# Substitutions in a nanobody against a Streptomyces cold-shock protein

The target is a cold-shock protein from Streptomyces.

Target sequence: MFNGTVQAFSSEKGYGYILPSAGGPEIIVHVSAILEGTCTELAAGQAVCFDVVQGQRGPQAERVQIR

Starting nanobody, numbered sequentially along the chain: QVQLQESGGGLVQPGGSLRLSCAASGFTFSSDRMYWVRQAPEKGLEWVSSISGSGRITYYKDSVKGRFTVSRDNAKNTLYLQMNSLKPEDAAQYYCAKNLYFGPDRDGLKLYVDYRGQGTQVTVSS

Co-folded model of the target and the binder:
Amino acid sequence: MFNGTVQAFSSEKGYGYILPSAGGPEIIVHVSAILEGTCTELAAGQAVCFDVVQGQRGPQAERVQIR
Amino acid sequence: QVQLQESGGGLVQPGGSLRLSCAASGFTFSSDRMYWVRQAPEKGLEWVSSISGSGRITYYKDSVKGRFTVSRDNAKNTLYLQMNSLKPEDAAQYYCAKNLYFGPDRDGLKLYVDYRGQGTQVTVSS
């Protein structure tokens, strides 16, 4: 479980980026990666926790929750 | 082996409606998040809508909110997209998909899916 901050999010494209609190590159997050039953949207500036999953084209966030 | 088959496309006038269906097999449908994506000529894949495995949580791109409704019938292994108030910009080949992900592209991110069907064409003309 990682902590980070949502840097940008496009509701038209359905994705955004999380900056991990521990440093390193931004992690892609799709709106569908929000943990079911916690919230329905993401916005820039939100503190989140999440898992990182290695996809075919790099790491992506999953099970994202607003802290 | 994952199989997805879209149907229900066609030609409609602006303001018209269509209902797309996707028959799924070869995986545990009720456990998987599913997606509708579309592709217009000379454009990349575009995310349209998603639905959780249970069907309780849905997401839509802003430009289709209020016009499109995604749903699923887990007893029939079928995904649906009800499209109302269709506009010319909605015209595209529509695919149901699983395992959506993004990769880097020169101008942002390019959308990929691991599995999709042959697609069904939606054409909107006056």

All structures and binding outcomes described here come from computation, not from experiment.

## 1. Tyr59 to His

Tyr59 to His, in the binder's CDR2, gives much stronger predicted binding than the starting design. Tyrosine lies against target Val31, Ser32 and Thr40, whereas histidine keeps the Val31 contact and hydrogen-bonds to the Thr40 backbone. Binder Tyr35 also replaces Ser50 as a hydrogen-bond partner of target Ser32. The smaller polar ring may suit this exposed backbone better. This variant becomes the working design.

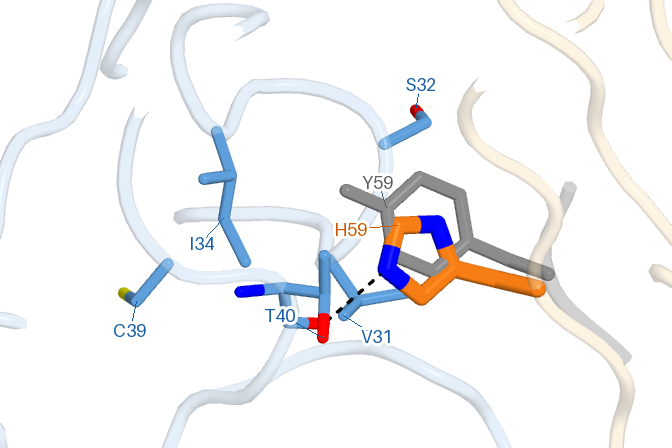
Tyr59 to His near target Val31, Ser32 and Thr40, with the old side chain gray, the new one orange and target residues blue. Here and below, any dashes link polar atoms that lie close in one sampled model; the description keeps to bonds found in a majority of the models.

## 2. Arg56 to Lys

According to the prediction, Arg56 to Lys leaves the binder about as good at holding the target. Both positively charged side chains only graze target Glu36 from this CDR2 position, so the exchange probably changes little. The working design keeps Arg56.

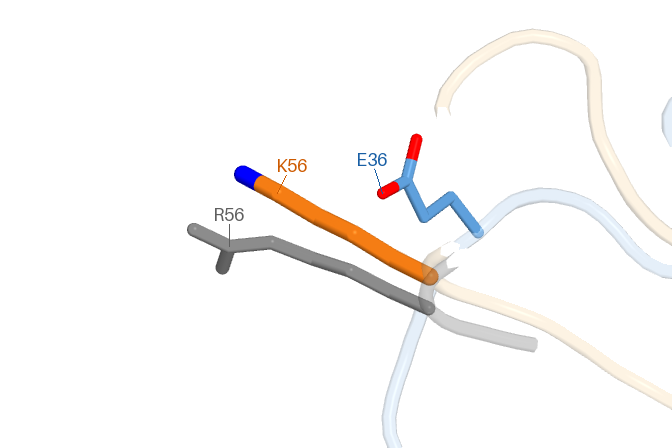
Arg56 to Lys beside target Glu36.

## 3. Arg33 to Ser and His59 to Tyr

When Arg33 to Ser and His59 to Tyr are made together, predicted binding falls sharply. In the working design, Arg33 of CDR1 rests against target Ser32, hydrogen-bonds to its backbone and forms a salt bridge with target Glu62. The variant cannot be placed reliably on the target, so its contacts are unknown. Because it also undoes design 1, the loss cannot be assigned to Ser33 alone. Neither substitution is kept.

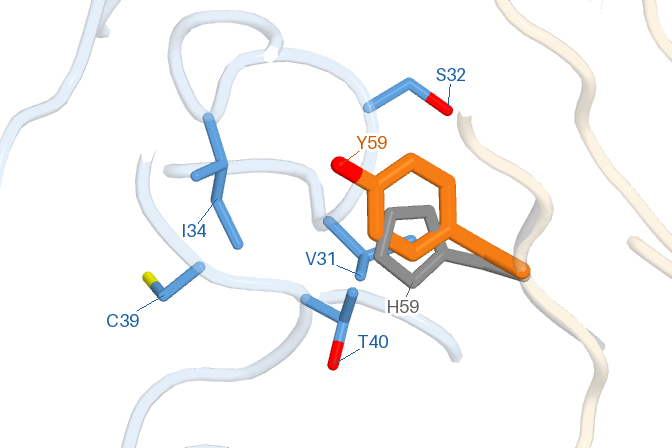
His59 to Tyr near target Val31, Ser32 and Thr40.

## 4. Leu109 to Pro

As a variant of the working design, Leu109 to Pro is predicted to be a stronger binder. This CDR3 leucine contacts target Tyr15, Tyr17 and Ile28, while proline reaches only Tyr15 and Ile28. The gain may come from proline restricting the loop's backbone while still offering a nonpolar ring to the patch. Pro109 is carried forward.

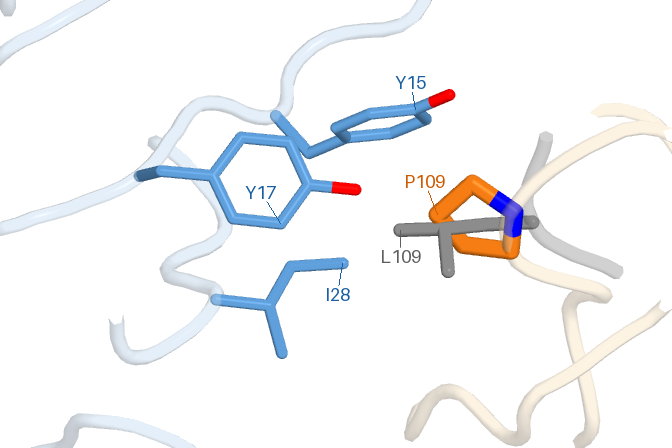
Leu109 to Pro beside target Tyr15, Tyr17 and Ile28.

## 5. Gly103 to Asp

Gly103 to Asp, in CDR3, is expected to bind more loosely than the working design. Glycine scarcely meets target Arg57, whereas aspartate lies against it and forms a salt bridge. However, binder Tyr101 shifts from target Arg57 to Gln60, and binder Asp62 approaches the like-charged target Glu12. These shifts, or the loss of glycine's backbone freedom, may outweigh both the bridge and a new backbone hydrogen bond from binder Leu100 to target Gln60. Gly103 stays.

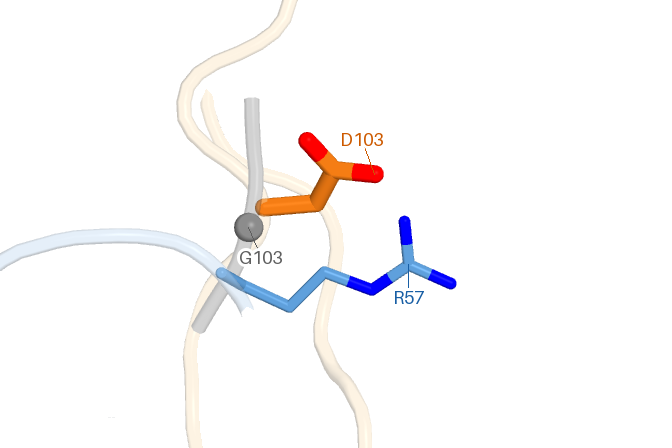
Gly103 to Asp beside target Arg57.

## 6. Pro109 to Met

Against the working design, Pro109 to Met is computed to bind far more weakly. Methionine keeps the contacts with target Tyr15 and Ile28 and adds Tyr17. Among other shifts, binder Ile57 leaves target Thr40. Wider coverage of the aromatic patch apparently cannot make up for losing proline's constraint, and Pro109 is retained.

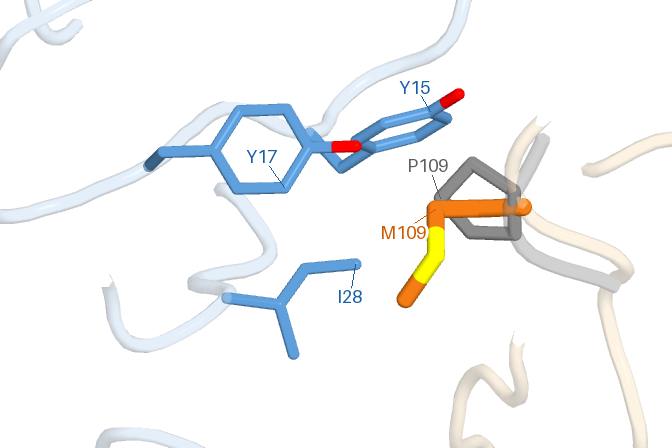
Pro109 to Met beside target Tyr15, Tyr17 and Ile28.

## 7. Pro109 to Ile

In the prediction, Pro109 to Ile makes the binder much worse at holding the target. Isoleucine keeps the contact with target Tyr15 but loses Ile28, and binder Ile57 again leaves target Thr40. Three nonpolar residues now trail proline, suggesting that loop shape matters more here than hydrophobic bulk. The working design is unchanged.

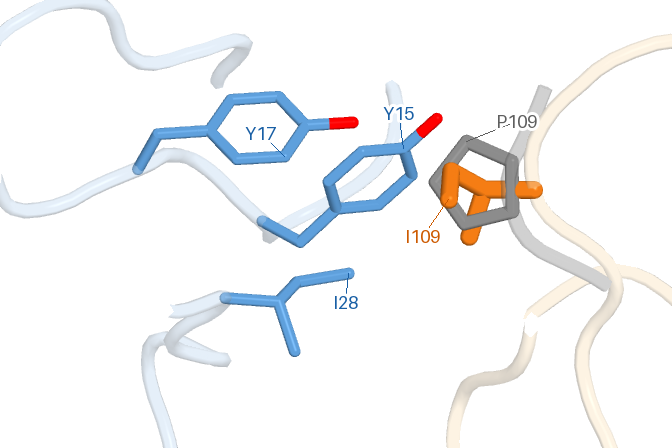
Pro109 to Ile beside target Tyr15, Tyr17 and Ile28.

## 8. Arg33 to Asp and His59 to Tyr

With Arg33 to Asp and His59 to Tyr in this binder, modelled binding drops steeply. Asp33 hardly reaches target Ser32 and has no salt bridge to Glu62. Tyr59 touches target Val31 and Thr40 but lacks histidine's hydrogen bond to the backbone. Both losses plausibly contribute, although this design does not separate them. Both substitutions are dropped.

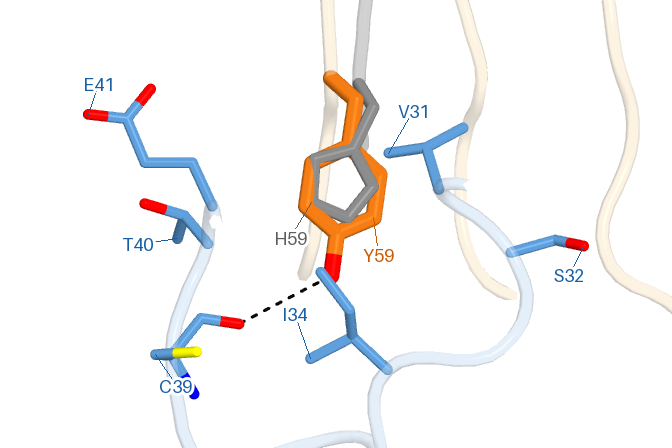
His59 to Tyr near target Val31, Ser32, Thr40 and Glu41.

## 9. Arg33 to Asp

The variant carrying only Arg33 to Asp is predicted to be a far weaker binder. Arginine's hydrogen bond to target Ser32 and salt bridge with Glu62 give way to a glancing contact with Ser32. Binder Ser54 also loses its hydrogen bond to target Glu36. The charge reversal is thus costly even with His59 present, probably because a short acidic side chain can neither reach nor complement arginine's partners. Arg33 stays.

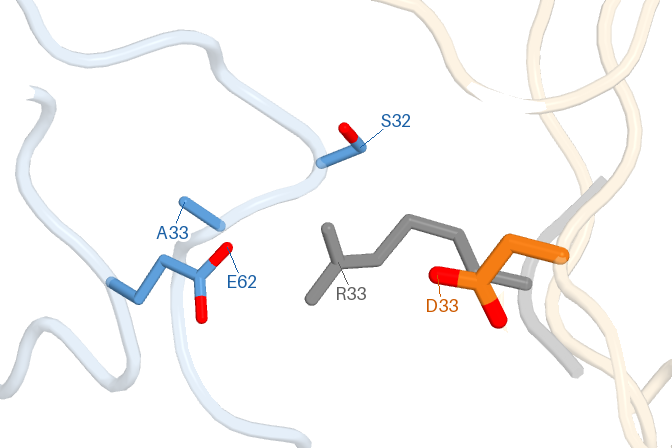
Arg33 to Asp near target Ser32, Ala33 and Glu62.

## 10. His59 to Gln and Tyr101 to Trp

His59 to Gln combined with Tyr101 to Trp is expected to bind more tightly than the working design. Glutamine preserves histidine's contacts and adds a hydrogen bond to the backbone of target Val31, consistent with an amide's ability to both donate and accept.

In CDR3, Tyr101 leans on target Arg57, whereas the larger tryptophan spreads across target Val53, Gln54, Gly55 and Gln60. Binder Leu100 also gains a backbone hydrogen bond to target Gln60. Either substitution could account for the improvement, and both enter the working design.

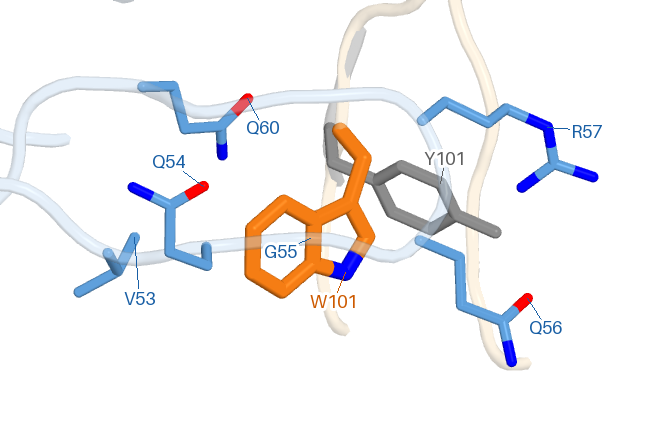
Tyr101 to Trp among target Val53, Gln54, Gly55, Arg57 and Gln60.

## 11. Arg33 to Tyr

Relative to the working design, Arg33 to Tyr gives weaker predicted binding. Tyrosine still touches target Ser32, but both the backbone hydrogen bond and the Glu62 salt bridge disappear. Bulk alone seems unable to replace arginine's charged, hydrogen-bonding tip, and Arg33 is retained.

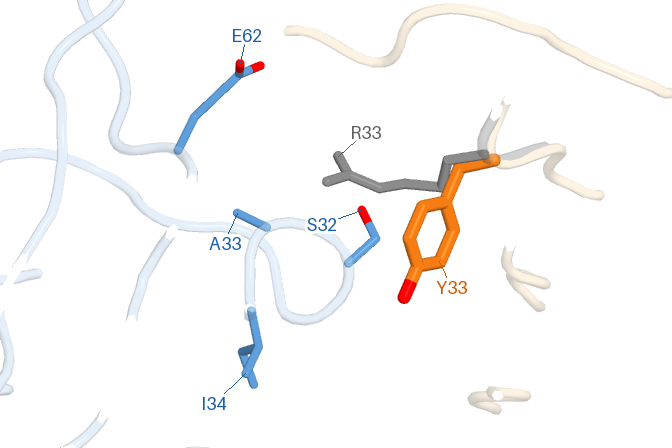
Arg33 to Tyr near target Ser32, Ala33, Ile34 and Glu62.

## 12. Phe102 to Met

According to the prediction, Phe102 to Met greatly loosens the binder's hold on the target. At this CDR3 position, both residues contact target Tyr15, Ile28 and His30 and make a backbone hydrogen bond to Gln60. Binder Trp101 loses target Gln54, but the contacts explain little of so large a drop. A flat, rigid ring may fit this patch more closely than a flexible chain. Phe102 stays.

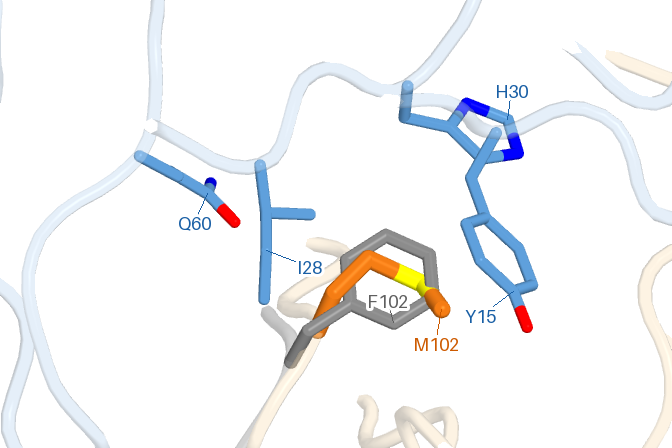
Phe102 to Met among target Tyr15, Ile28, His30 and Gln60.

## 13. Ser50 to Thr

If Ser50 to Thr is made in CDR2, predicted binding stays about level. Serine only brushes target His30 and Ser32, while threonine, with its extra methyl group, settles against Ser32. The added contact brings no evident benefit, and the working design keeps Ser50.

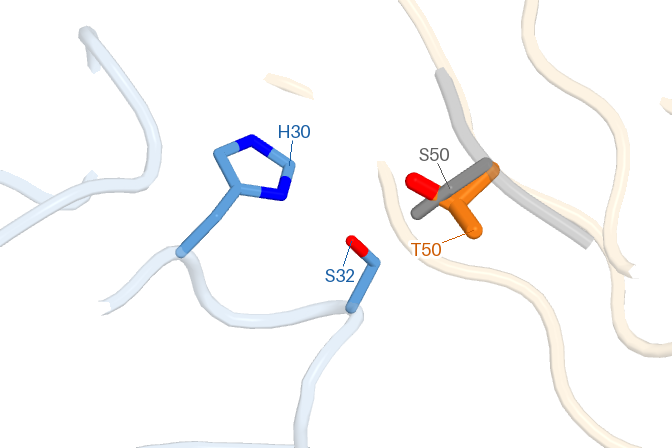
Ser50 to Thr beside target His30 and Ser32.

## 14. Leu100 to Tyr

As a variant of the working design, Leu100 to Tyr is modelled as a much weaker binder. Both residues rest on target His30 and make a backbone hydrogen bond to Gln60, so their own contacts do not explain the result. The neighbouring binder residue Trp101 loses target Gln54, which could mean that the larger ring disturbs CDR3. Leu100 is retained.

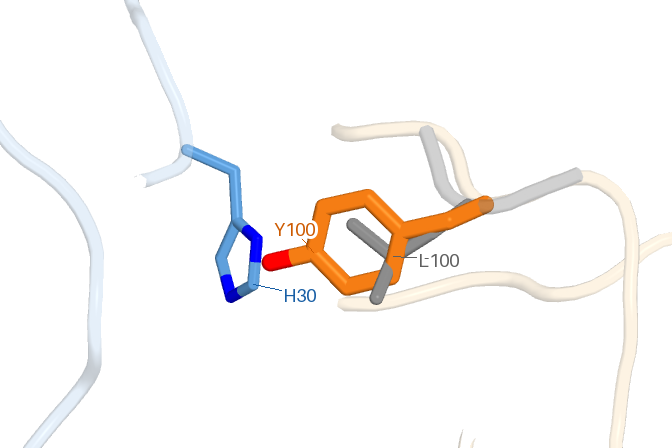
Leu100 to Tyr beside target His30.

## 15. Tyr35 to Asn

Tyr35 to Asn, in CDR1, is expected to give looser binding than the working design. Tyrosine sits against target Ser32 and hydrogen-bonds to it, whereas asparagine makes only marginal contact. Binder Leu100 also comes away from target His30. Although polar, asparagine is probably too short for this role, and Tyr35 stays.

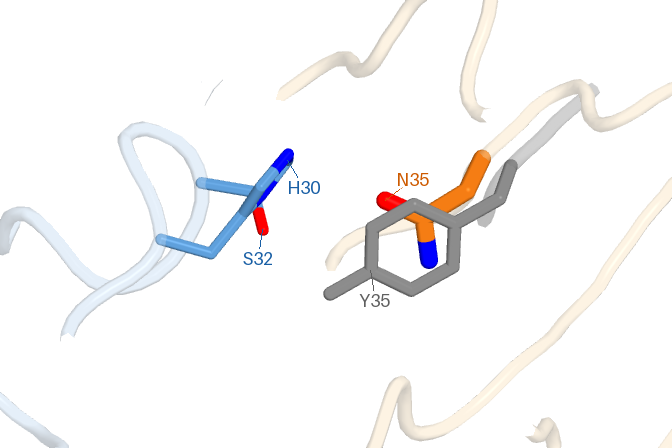
Tyr35 to Asn beside target His30 and Ser32.

## 16. Trp101 to Lys

Compared with the working design, Trp101 to Lys gives far weaker computed binding. Tryptophan's contacts with target Val53, Gln54, Gly55 and Gln60 shrink to a faint touch on Gln60, presumably because a slender charged chain cannot cover the same surface. This supports a role for Trp101, though it does not isolate its advantage over tyrosine in design 10. Trp101 is retained.

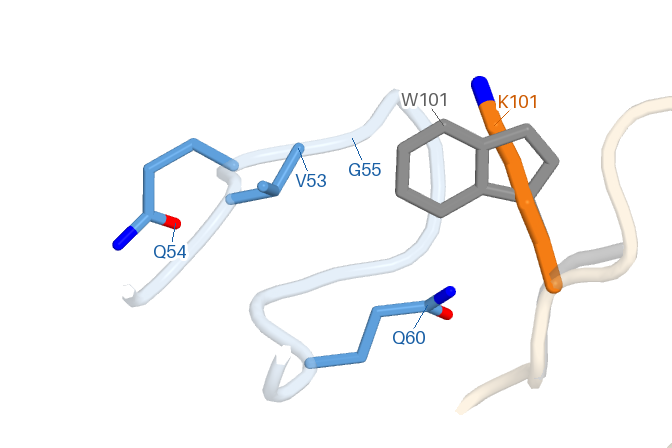
Trp101 to Lys near target Val53, Gln54, Gly55 and Gln60.

## The final design

Design 10 is the best overall, with a confidently modelled interface and far stronger predicted binding than the start. It carries Tyr59 to Gln, Tyr101 to Trp and Leu109 to Pro.

Final sequence: QVQLQESGGGLVQPGGSLRLSCAASGFTFSSDRMYWVRQAPEKGLEWVSSISGSGRITQYKDSVKGRFTVSRDNAKNTLYLQMNSLKPEDAAQYYCAKNLWFGPDRDGPKLYVDYRGQGTQVTVSS

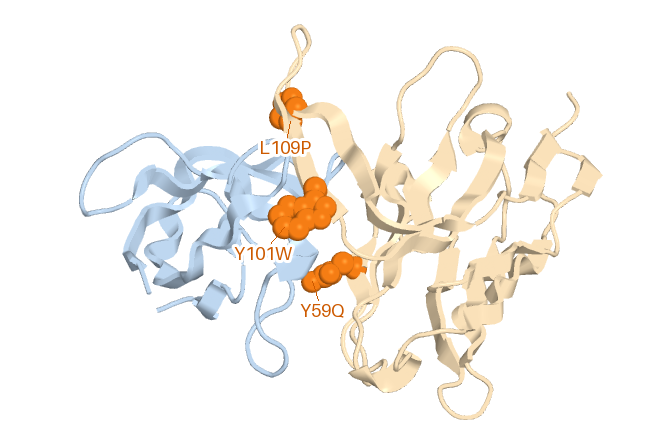
The final complex, with the target pale blue, the binder pale orange and the side chains that differ from the start as orange spheres.

## What this target wants from a binder

Around target Val31, Ser32 and Thr40, the predictions favor polar side chains with suitable reach. Binder Arg33 links the target's Ser32 backbone to Glu62, and binder Tyr35 also hydrogen-bonds to Ser32. Binder position 59 does best with a side chain that bonds to the target backbone, such as histidine or glutamine, the latter tested only alongside a change at 101.

Along the target's strands, the predictions favor a closely fitted, largely nonpolar CDR3. This means leucine at 100 on target His30, tryptophan at 101 across Val53 to Gly55 and Gln60, and phenylalanine at 102 and proline at 109 on Tyr15 and Ile28. The binder's framework adds contacts from Trp47 and from Lys61 to Ser63, although their importance is untested.

Conservative changes at binder positions 50 and 56 appear neutral. The predictions argue against removing the positive charge at 33, shortening 35, returning to tyrosine at 59, enlarging 100, giving up the rings at 101 and 102, placing aspartate at 103 or replacing Pro109. An added contact, even a salt bridge, does not by itself mean stronger predicted binding.